# Tuning a minibinder against a Corynebacterium Asp23/Gls24 protein

The target was an Asp23/Gls24 family envelope stress response protein from Corynebacterium.

Target sequence: MRDDLLDREQAEQLAREICDLDGVAGLYGGQFGEVAMLFPGERVRGLHASTPRDDSEAPHLEVFVIVDGDLQPNLEELASTIRDTAARYTDAPVDVTVSDVE

Starting binder: DLYVIEEIIEKALKEAKKLLKEVDNKNYKYILKQLISAFKSYLKALKKLEDDDDDDEEEEEVLQEAASYIEIFNNTYRKIRRLRAQ

Co-folded model of the target and the binder:
Amino acid sequence: MRDDLLDREQAEQLAREICDLDGVAGLYGGQFGEVAMLFPGERVRGLHASTPRDDSEAPHLEVFVIVDGDLQPNLEELASTIRDTAARYTDAPVDVTVSDVE
Amino acid sequence: DLYVIEEIIEKALKEAKKLLKEVDNKNYKYILKQLISAFKSYLKALKKLEDDDDDDEEEEEVLQEAASYIEIFNNTYRKIRRLRAQ
Repeated sequence: MRDDLLDREQAEQLAREICDLDGVAGLYGGQFGEVAMLFPGERVRGLHASTPRDDSEAPHLEVFVIVDGDLQPNLEELASTIRDTAARYTDAPVDVTVSDVE
Repeated sequence: DLYVIEEIIEKALKEAKKLLKEVDNKNYKYILKQLISAFKSYLKALKKLEDDDDDDEEEEEVLQEAASYIEIFNNTYRKIRRLRAQ
């Protein structure tokens, strides 16, 4: 299936933009890099396309963020900013998960 | 189901407040404080939707956001447990 939430270039740019946001220490790619969007020969860690169990549900773009524990951003504000950033690239619903604080 | 999610949030809120008193780690205190604030807000919003009960789109948005914070709480809880077990 080639109908992705993002193409490779969009996923790479989105990941860079999220990492540049104040309060973001990085994206969480899993202990072994298993949390990623997969493309031929490449992956973009920290972003993931959900797999809905119900055919009536659209896939979500999942963002796994590591928050900066020294800046201590407001999480609701940060999540909103991440969603707005992602909305420039996709109309899909965006789920933001705080995977760690560093 | 609205009532199931409310029960889950209430339990998570109670546990988050308990954990906040017990942890000294700056990062876990920060995240627990953020979770407590969010859970109170979503619980209030969900109870208001029970009374008005006429906007399925707003209800779905609140439920989705609440579920995201419940998952963040579960991750935080597991990490705190692992540190205590070491």

All structures and binding outcomes here were computed, not measured.

## Contacts along the target's Asp95 to Val101 stretch

Asn27→Glu/Asn75→Arg/Lys79→Arg in the starting binder was predicted to diminish binding sharply. Binder Asn27 had rested on target Val101 and hydrogen-bonded to its backbone, Lys79 had engaged target Asp100 and the Ser99 backbone, and Asn75 had only grazed the target. A new glutamate may be unwelcome on this acidic surface, but the variant had no reliable pose, and no single mutation could be blamed.

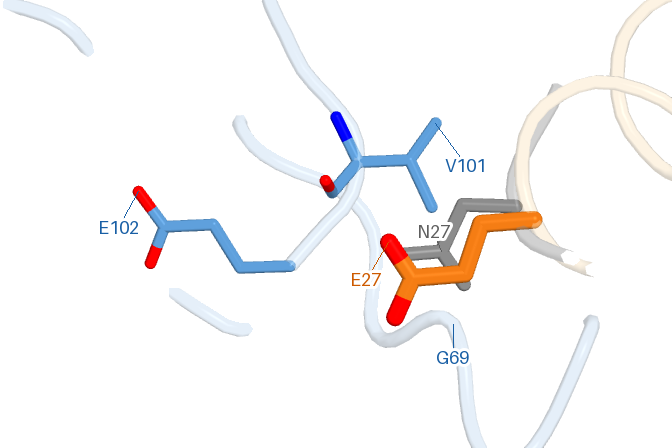
Asn27→Glu is overlaid on the earlier pose, with the old side chain gray, the new one orange and target Gly69, Val101 and Glu102 blue. Here and below, any dashes link polar atoms that lie close in one sampled model; the text follows the consensus of the predictions, so the two can differ.

With Tyr42→Asp/Gln64→Met/Lys79→Val, the modelled interaction got much weaker, and the binder could not be placed with confidence. Nonpolar side chains replaced the binder's hydrogen-bond partner for target Asp95 and its salt-bridge partner for Asp100. Binder Asp42 may also have repelled target Glu76, which the tyrosine had brushed.

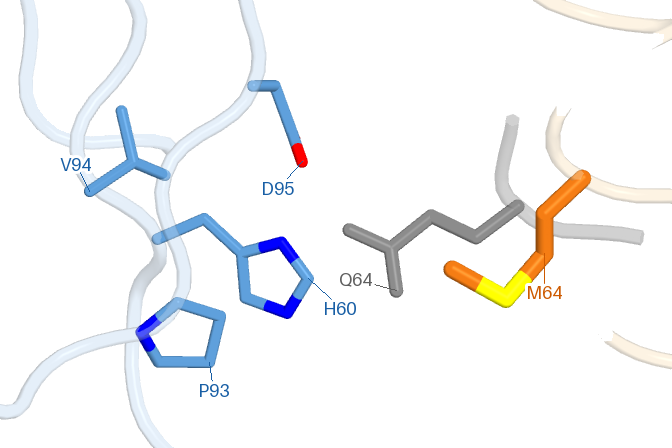
Gln64→Met is shown with target His60, Pro93, Val94 and Asp95.

## The target's Val67 to Leu75 region

The Asn27→His/Tyr30→His/Gln64→Tyr variant was predicted to bind far more weakly and had no dependable pose. Binder Tyr30 had nestled among target Val67, Gln72, Pro73, Leu75 and Val101, hydrogen-bonding to the Pro73 backbone. Histidine probably filled that space poorly, although the hydrogen bonds from binder positions 27 and 64 were also at stake.

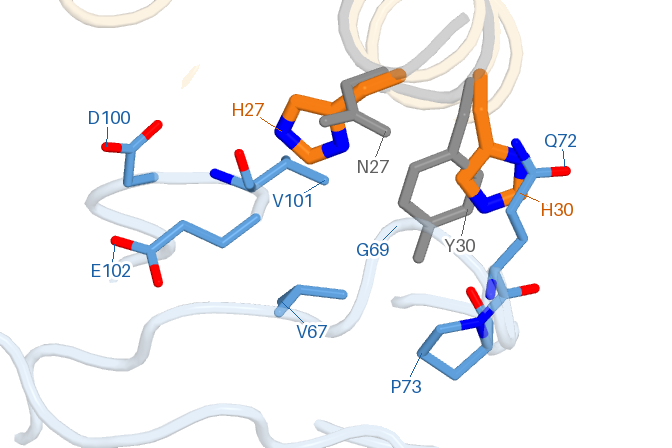
Tyr30→His and Asn27→His are overlaid on the earlier pose near target Val67, Pro73 and Val101.

Tyr30→Trp alone was expected to reduce affinity greatly. No convincing complex formed, so an aromatic ring was evidently not enough. The broader indole may not fit the site, and it lacks the hydroxyl that presumably reached the backbone of target Pro73.

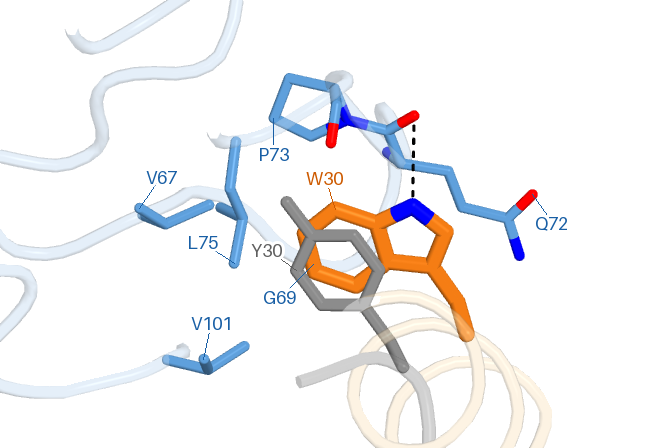
Tyr30→Trp is shown among target Val67, Pro73, Leu75 and Val101.

Lys26→Glu made the modelled interaction weaker. The binder's lysine had formed a salt bridge with target Asp70, whereas the glutamate only skimmed target Gln72. Losing the attraction to this loop's negative charge was the likely cost.

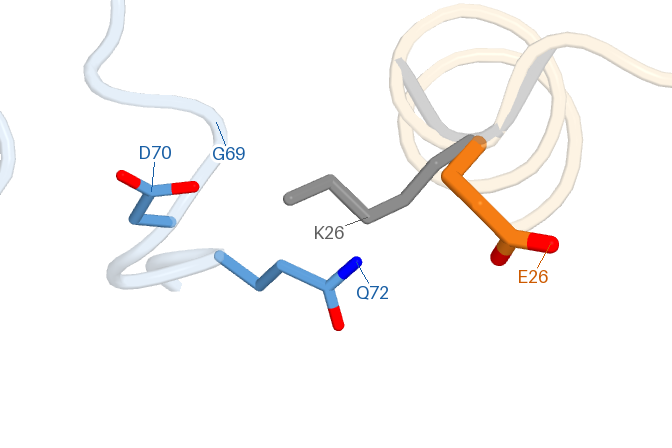
Lys26→Glu is shown beside target Gly69, Asp70 and Gln72.

Tyr30→Thr/Ser68→Gly/Lys79→Met was predicted to diminish binding severely, leaving no trustworthy pose. The binder gave up its ring at position 30, the serine that had hydrogen-bonded to the backbone of target Val96, and the charge facing target Asp100. Glycine may also have loosened the third helix.

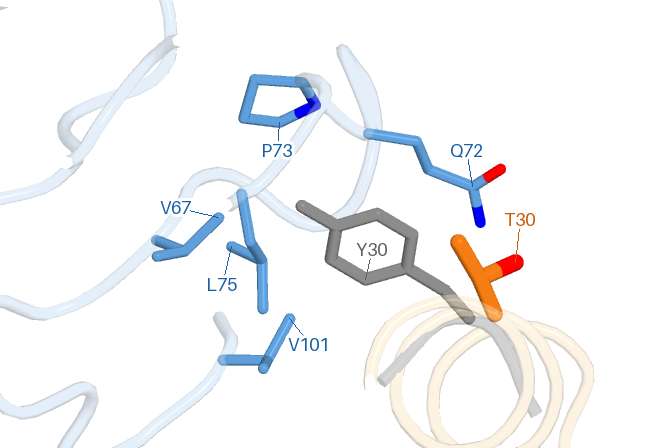
Tyr30→Thr is overlaid on the earlier pose with target Val67, Pro73 and Val101.

For Tyr30→Gln/Ile31→Val/Gln64→Ser, the prediction was much weaker binding, with the binder's placement uncertain. Glutamine can hydrogen-bond but lacks tyrosine's flat packing surface. Valine trimmed a binder side chain that had touched target Leu75, Val98 and Val101, and serine was perhaps too short to reach target Asp95.

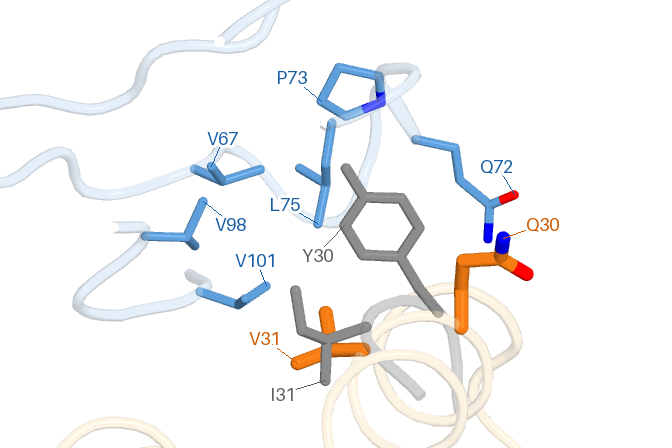
Tyr30→Gln and Ile31→Val are shown with target Pro73, Leu75, Val98 and Val101.

## Target Asp95 and the valine-rich surface

Gln64→Lys/Ile72→Leu/Arg84→Leu was predicted to boost binding, and this variant replaced the starting binder as the current lead. Binder Lys64 lay against target Asp95 and made a salt bridge where glutamine had made a hydrogen bond. Binder Leu72 kept the contact with target Val98, while position 84 had no lasting contact before or after.

Meanwhile, binder Asn27 lost its hydrogen bond to the target backbone, and binder Tyr30 and Ile31 came away from target Leu75. The new charge pair was the most plausible source of the gain, but none of the mutations was tested alone. All three were carried forward.

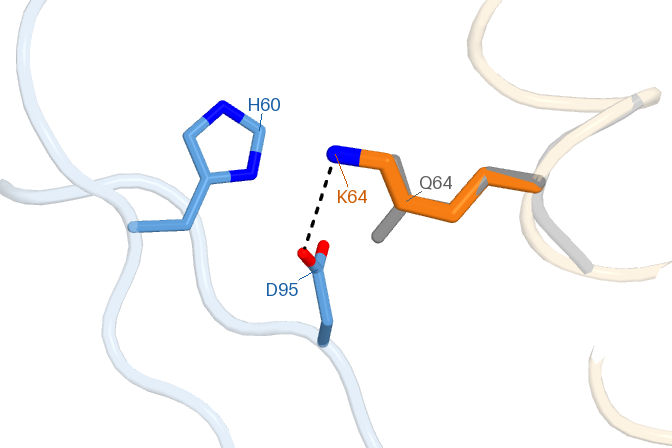
Gln64→Lys is shown near target His60 and Asp95, with the old binder overlaid on the new pose.

Tyr30→Trp, now made in the current lead, left the modelled interaction far weaker. The binder's tyrosine had still contacted target Val67, Gln72, Pro73 and Val101, and tryptophan again gave no credible pose. The same result in both backgrounds suggested a site selective for shape.

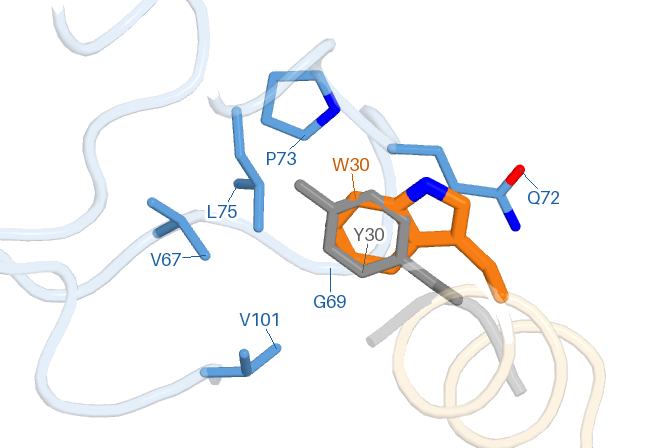
Tyr30→Trp is shown with target Val67, Gly69, Gln72 and Pro73.

Tyr30→Thr/Ile31→Leu/Tyr69→Arg was expected to reduce affinity steeply, and no clear binding mode emerged. Besides removing the Tyr30 ring, it reshaped the binder side chain resting on target Val101 and put a charge where binder Tyr69 had met target Leu75. Each change could have spoiled hydrophobic packing.

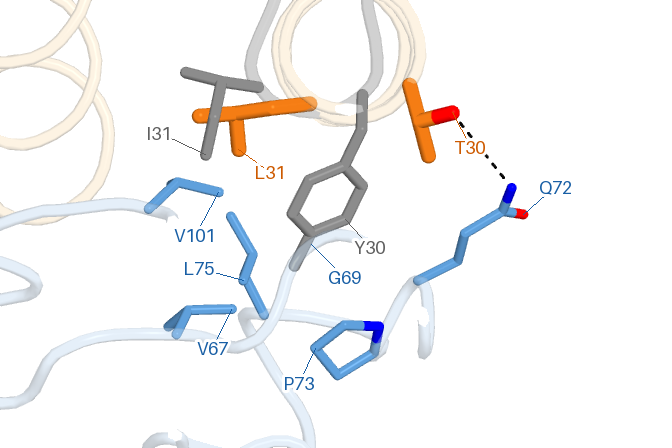
Tyr30→Thr and Ile31→Leu are shown near target Val67, Pro73 and Val101.

A binder carrying Tyr30→Asn/Lys64→Leu/Leu72→Trp was predicted to bind much more weakly. Asparagine offered little of tyrosine's bulk, leucine could not pair with the charge of target Asp95, and tryptophan may have crowded target Val98. Without a reliable pose, these explanations stayed tentative.

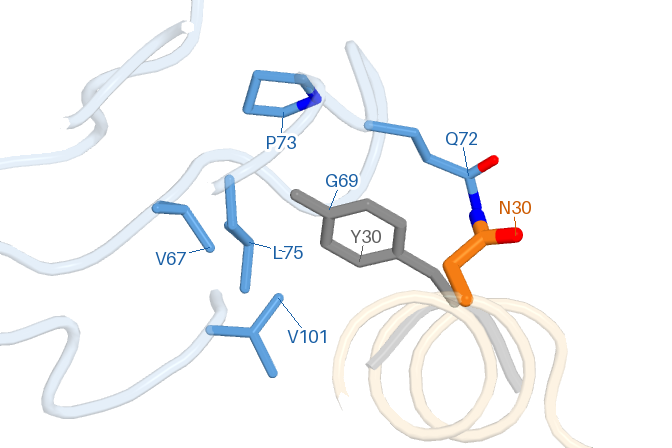
Tyr30→Asn is overlaid on the earlier pose among target Val67, Gln72, Pro73 and Val101.

## Around target Asp100 and Val101

Lys79→Leu was predicted to diminish binding drastically. The binder's lysine had formed a salt bridge with target Asp100, and the leucine found no stable partner. This single mutation pointed to that charge pair as a major support, which may partly explain the earlier variants with valine or methionine here.

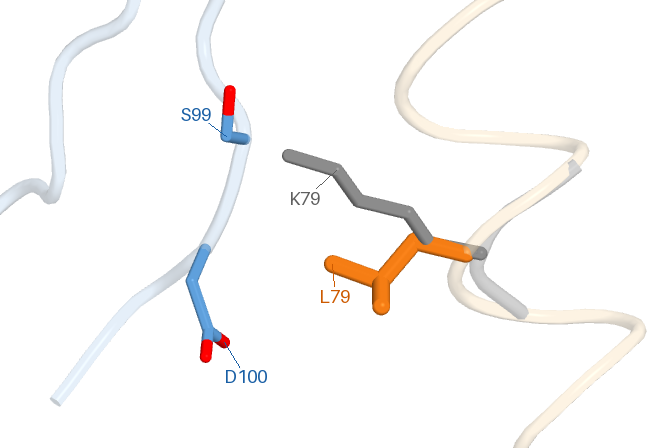
Lys79→Leu is shown beside target Ser99 and Asp100, with the old binder overlaid on the new pose.

After Thr76→Val, the modelled interaction got weaker. The binder's threonine had made no persistent contact, and valine only brushed target Val101. Binder Asn27 and Tyr30 both picked up target Gly69 while losing Val101 and Val67, respectively. That hinted at a less favorable seating, though the contacts did not reveal why valine would cause it.

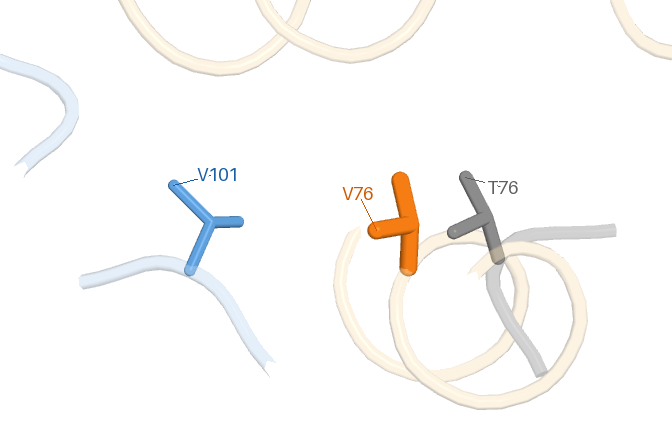
Thr76→Val is shown next to target Val101.

## From the target's Asp70 loop to Glu76

Tyr30→Leu/Ala38→Met/Tyr69→Phe was expected to reduce affinity by a wide margin. Binder Leu30 kept only target Gln72 from the tyrosine's partners, while the salt bridge from binder Lys26 to target Asp70 and the packing of binder Asn27 against target Val101 disappeared.

New contacts did form: binder Met38 lay against target Leu75 and Glu76, Phe69 added target Val98, and binder Asn27 and Gln34 gained hydrogen bonds. Apparently these could not make up for the disruption around position 30.

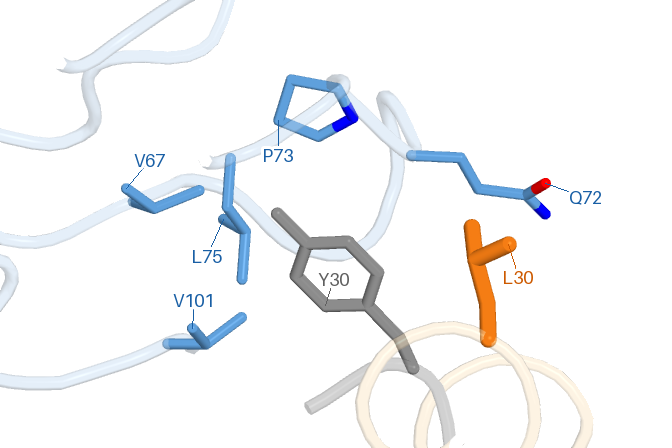
Tyr30→Leu is shown with target Val67, Gln72, Pro73 and Val101.

Ala38→Tyr left predicted binding essentially unchanged and was not kept. Where alanine had scarcely reached target Glu76, the tyrosine hydrogen-bonded to target Asn74 and to the backbones of Leu75 and Glu76, packing against those last two as well. However, binder Glu65 ended up near target Glu76, and repulsion between them may have cancelled the benefit.

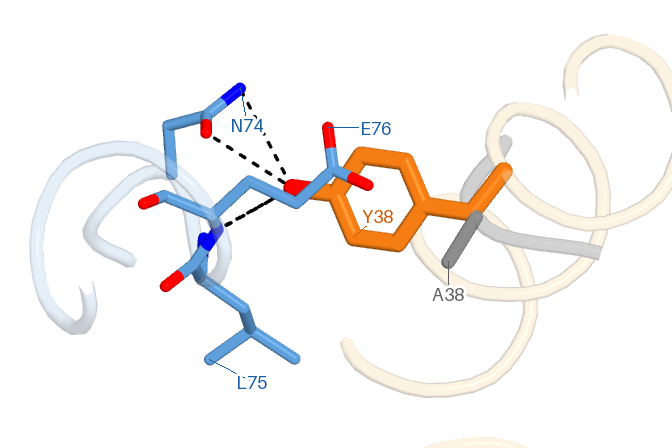
Ala38→Tyr is shown against target Asn74, Leu75 and Glu76.

With Lys26→Leu, the binder was predicted to bind far more weakly. The salt bridge to target Asp70 gave way to a glancing contact with Gln72, binder Asn27 lost target Val101, and binder Tyr30 traded target Val67 for Gly69. Since both glutamate and leucine had cost predicted affinity here, the positive charge itself probably mattered.

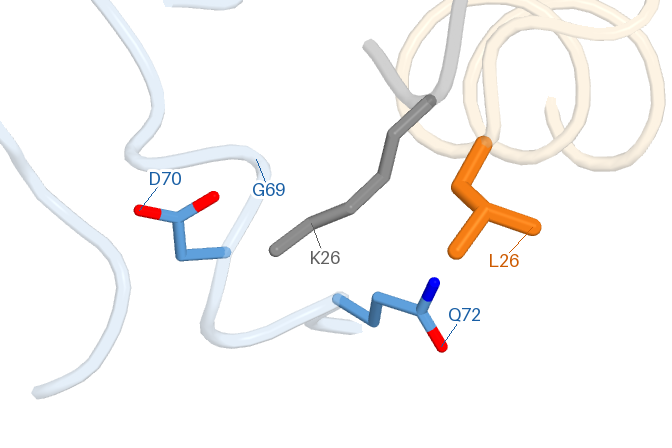
Lys26→Leu is shown near target Gly69, Asp70 and Gln72.

The modelled interaction became much weaker with Tyr69→Phe/Leu72→His/Lys79→Glu, and no pose could be trusted. Glutamate put a like charge opposite target Asp100, histidine brought polarity to the contact with target Val98, and phenylalanine removed a hydroxyl. Given the Lys79→Leu result, losing the lysine may have been enough.

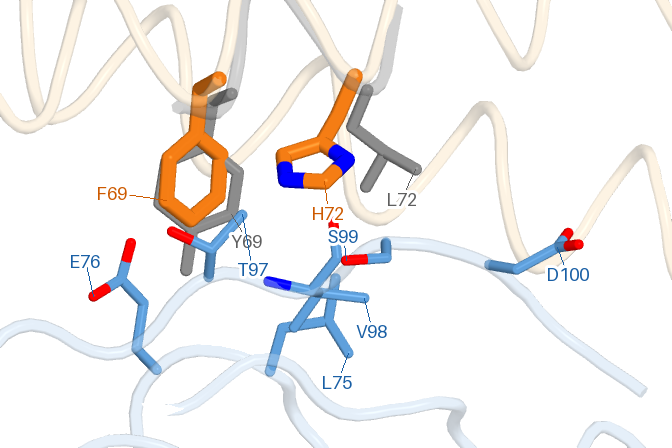
Leu72→His and Tyr69→Phe are overlaid on the earlier pose near target Leu75, Glu76, Val98 and Asp100.

Tyr30→Gly/Gln34→Val/Leu72→Gly was predicted to diminish binding heavily, with no well-defined complex. The glycines stripped away packing side chains and may have destabilized both contacting helices. A valine side chain also could not reproduce the hydrogen bond from binder Gln34 to the backbone of target Leu75.

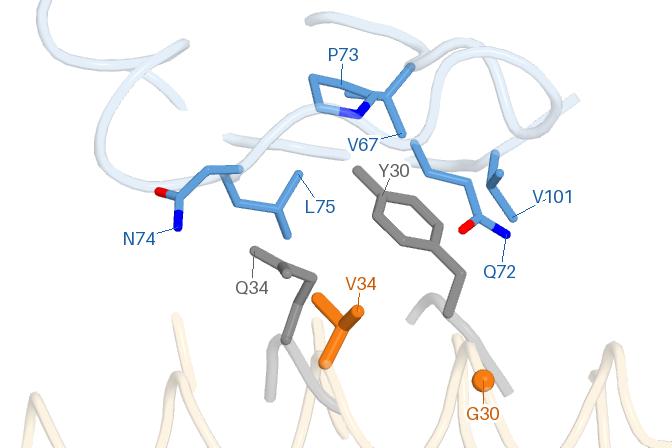
Tyr30→Gly and Gln34→Val are overlaid on the earlier pose with target Pro73, Asn74, Leu75 and Val101.

Tyr42→Arg was expected to enhance affinity, and it was kept. The tyrosine had hardly engaged target Glu76, but the long, positively charged arginine formed a salt bridge with it. Binder Ala38 now packed against that glutamate, binder Ser41 hydrogen-bonded to it, and binder Glu65 paired with target Arg83. Binder Lys64 lost its packing against target Asp95 but retained the salt bridge. Supplying a countercharge for Glu76 seemed to draw this side of the interface together.

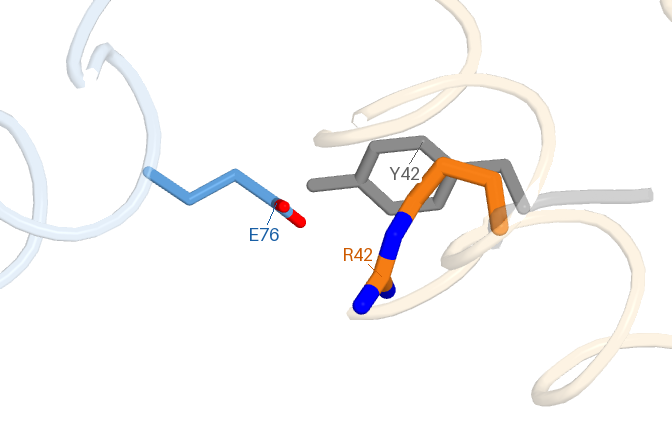
Tyr42→Arg is shown with target Glu76.

## The interface as a whole

The best design carried Tyr42→Arg/Gln64→Lys/Ile72→Leu/Arg84→Leu. It was predicted to bind far more tightly than the starting binder, with a confidently modelled interface.

Final binder: DLYVIEEIIEKALKEAKKLLKEVDNKNYKYILKQLISAFKSRLKALKKLEDDDDDDEEEEEVLKEAASYIELFNNTYRKIRRLLAQ

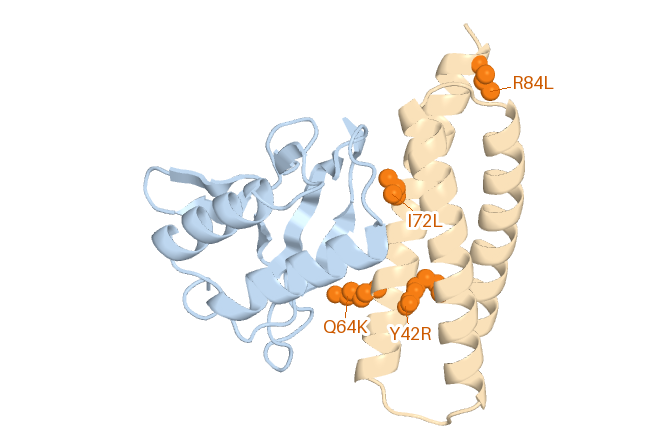
The final complex is shown with the target pale blue, the binder pale orange and side chains that differ from the start as orange spheres.

The predictions favored a binder that met the target's acidic residues with positive side chains: Lys26 for target Asp70, Arg42 for Glu76, Lys64 for Asp95 and Lys79 for Asp100. Single mutations supported positions 26, 42 and 79, while the evidence for 64 came only from combinations. Binder Glu65 added a pair of the reverse polarity with target Arg83.

They also favored tyrosine at binder position 30, where it combined packing with a hydrogen bond to the backbone of target Pro73. Around it, the best design used aliphatic Ile31 and Leu72 against target Val101 and Val98, and polar Gln34 against the target's Leu75 backbone, although these were never varied alone.

The changes to avoid, by these predictions, were replacing binder Tyr30, even with another aromatic residue, and neutralizing or reversing the charge at 26 or 79. Extra hydrophobicity or bulk was no shortcut: valine at binder position 76 reduced predicted affinity, and tyrosine at 38 added contacts without improving it.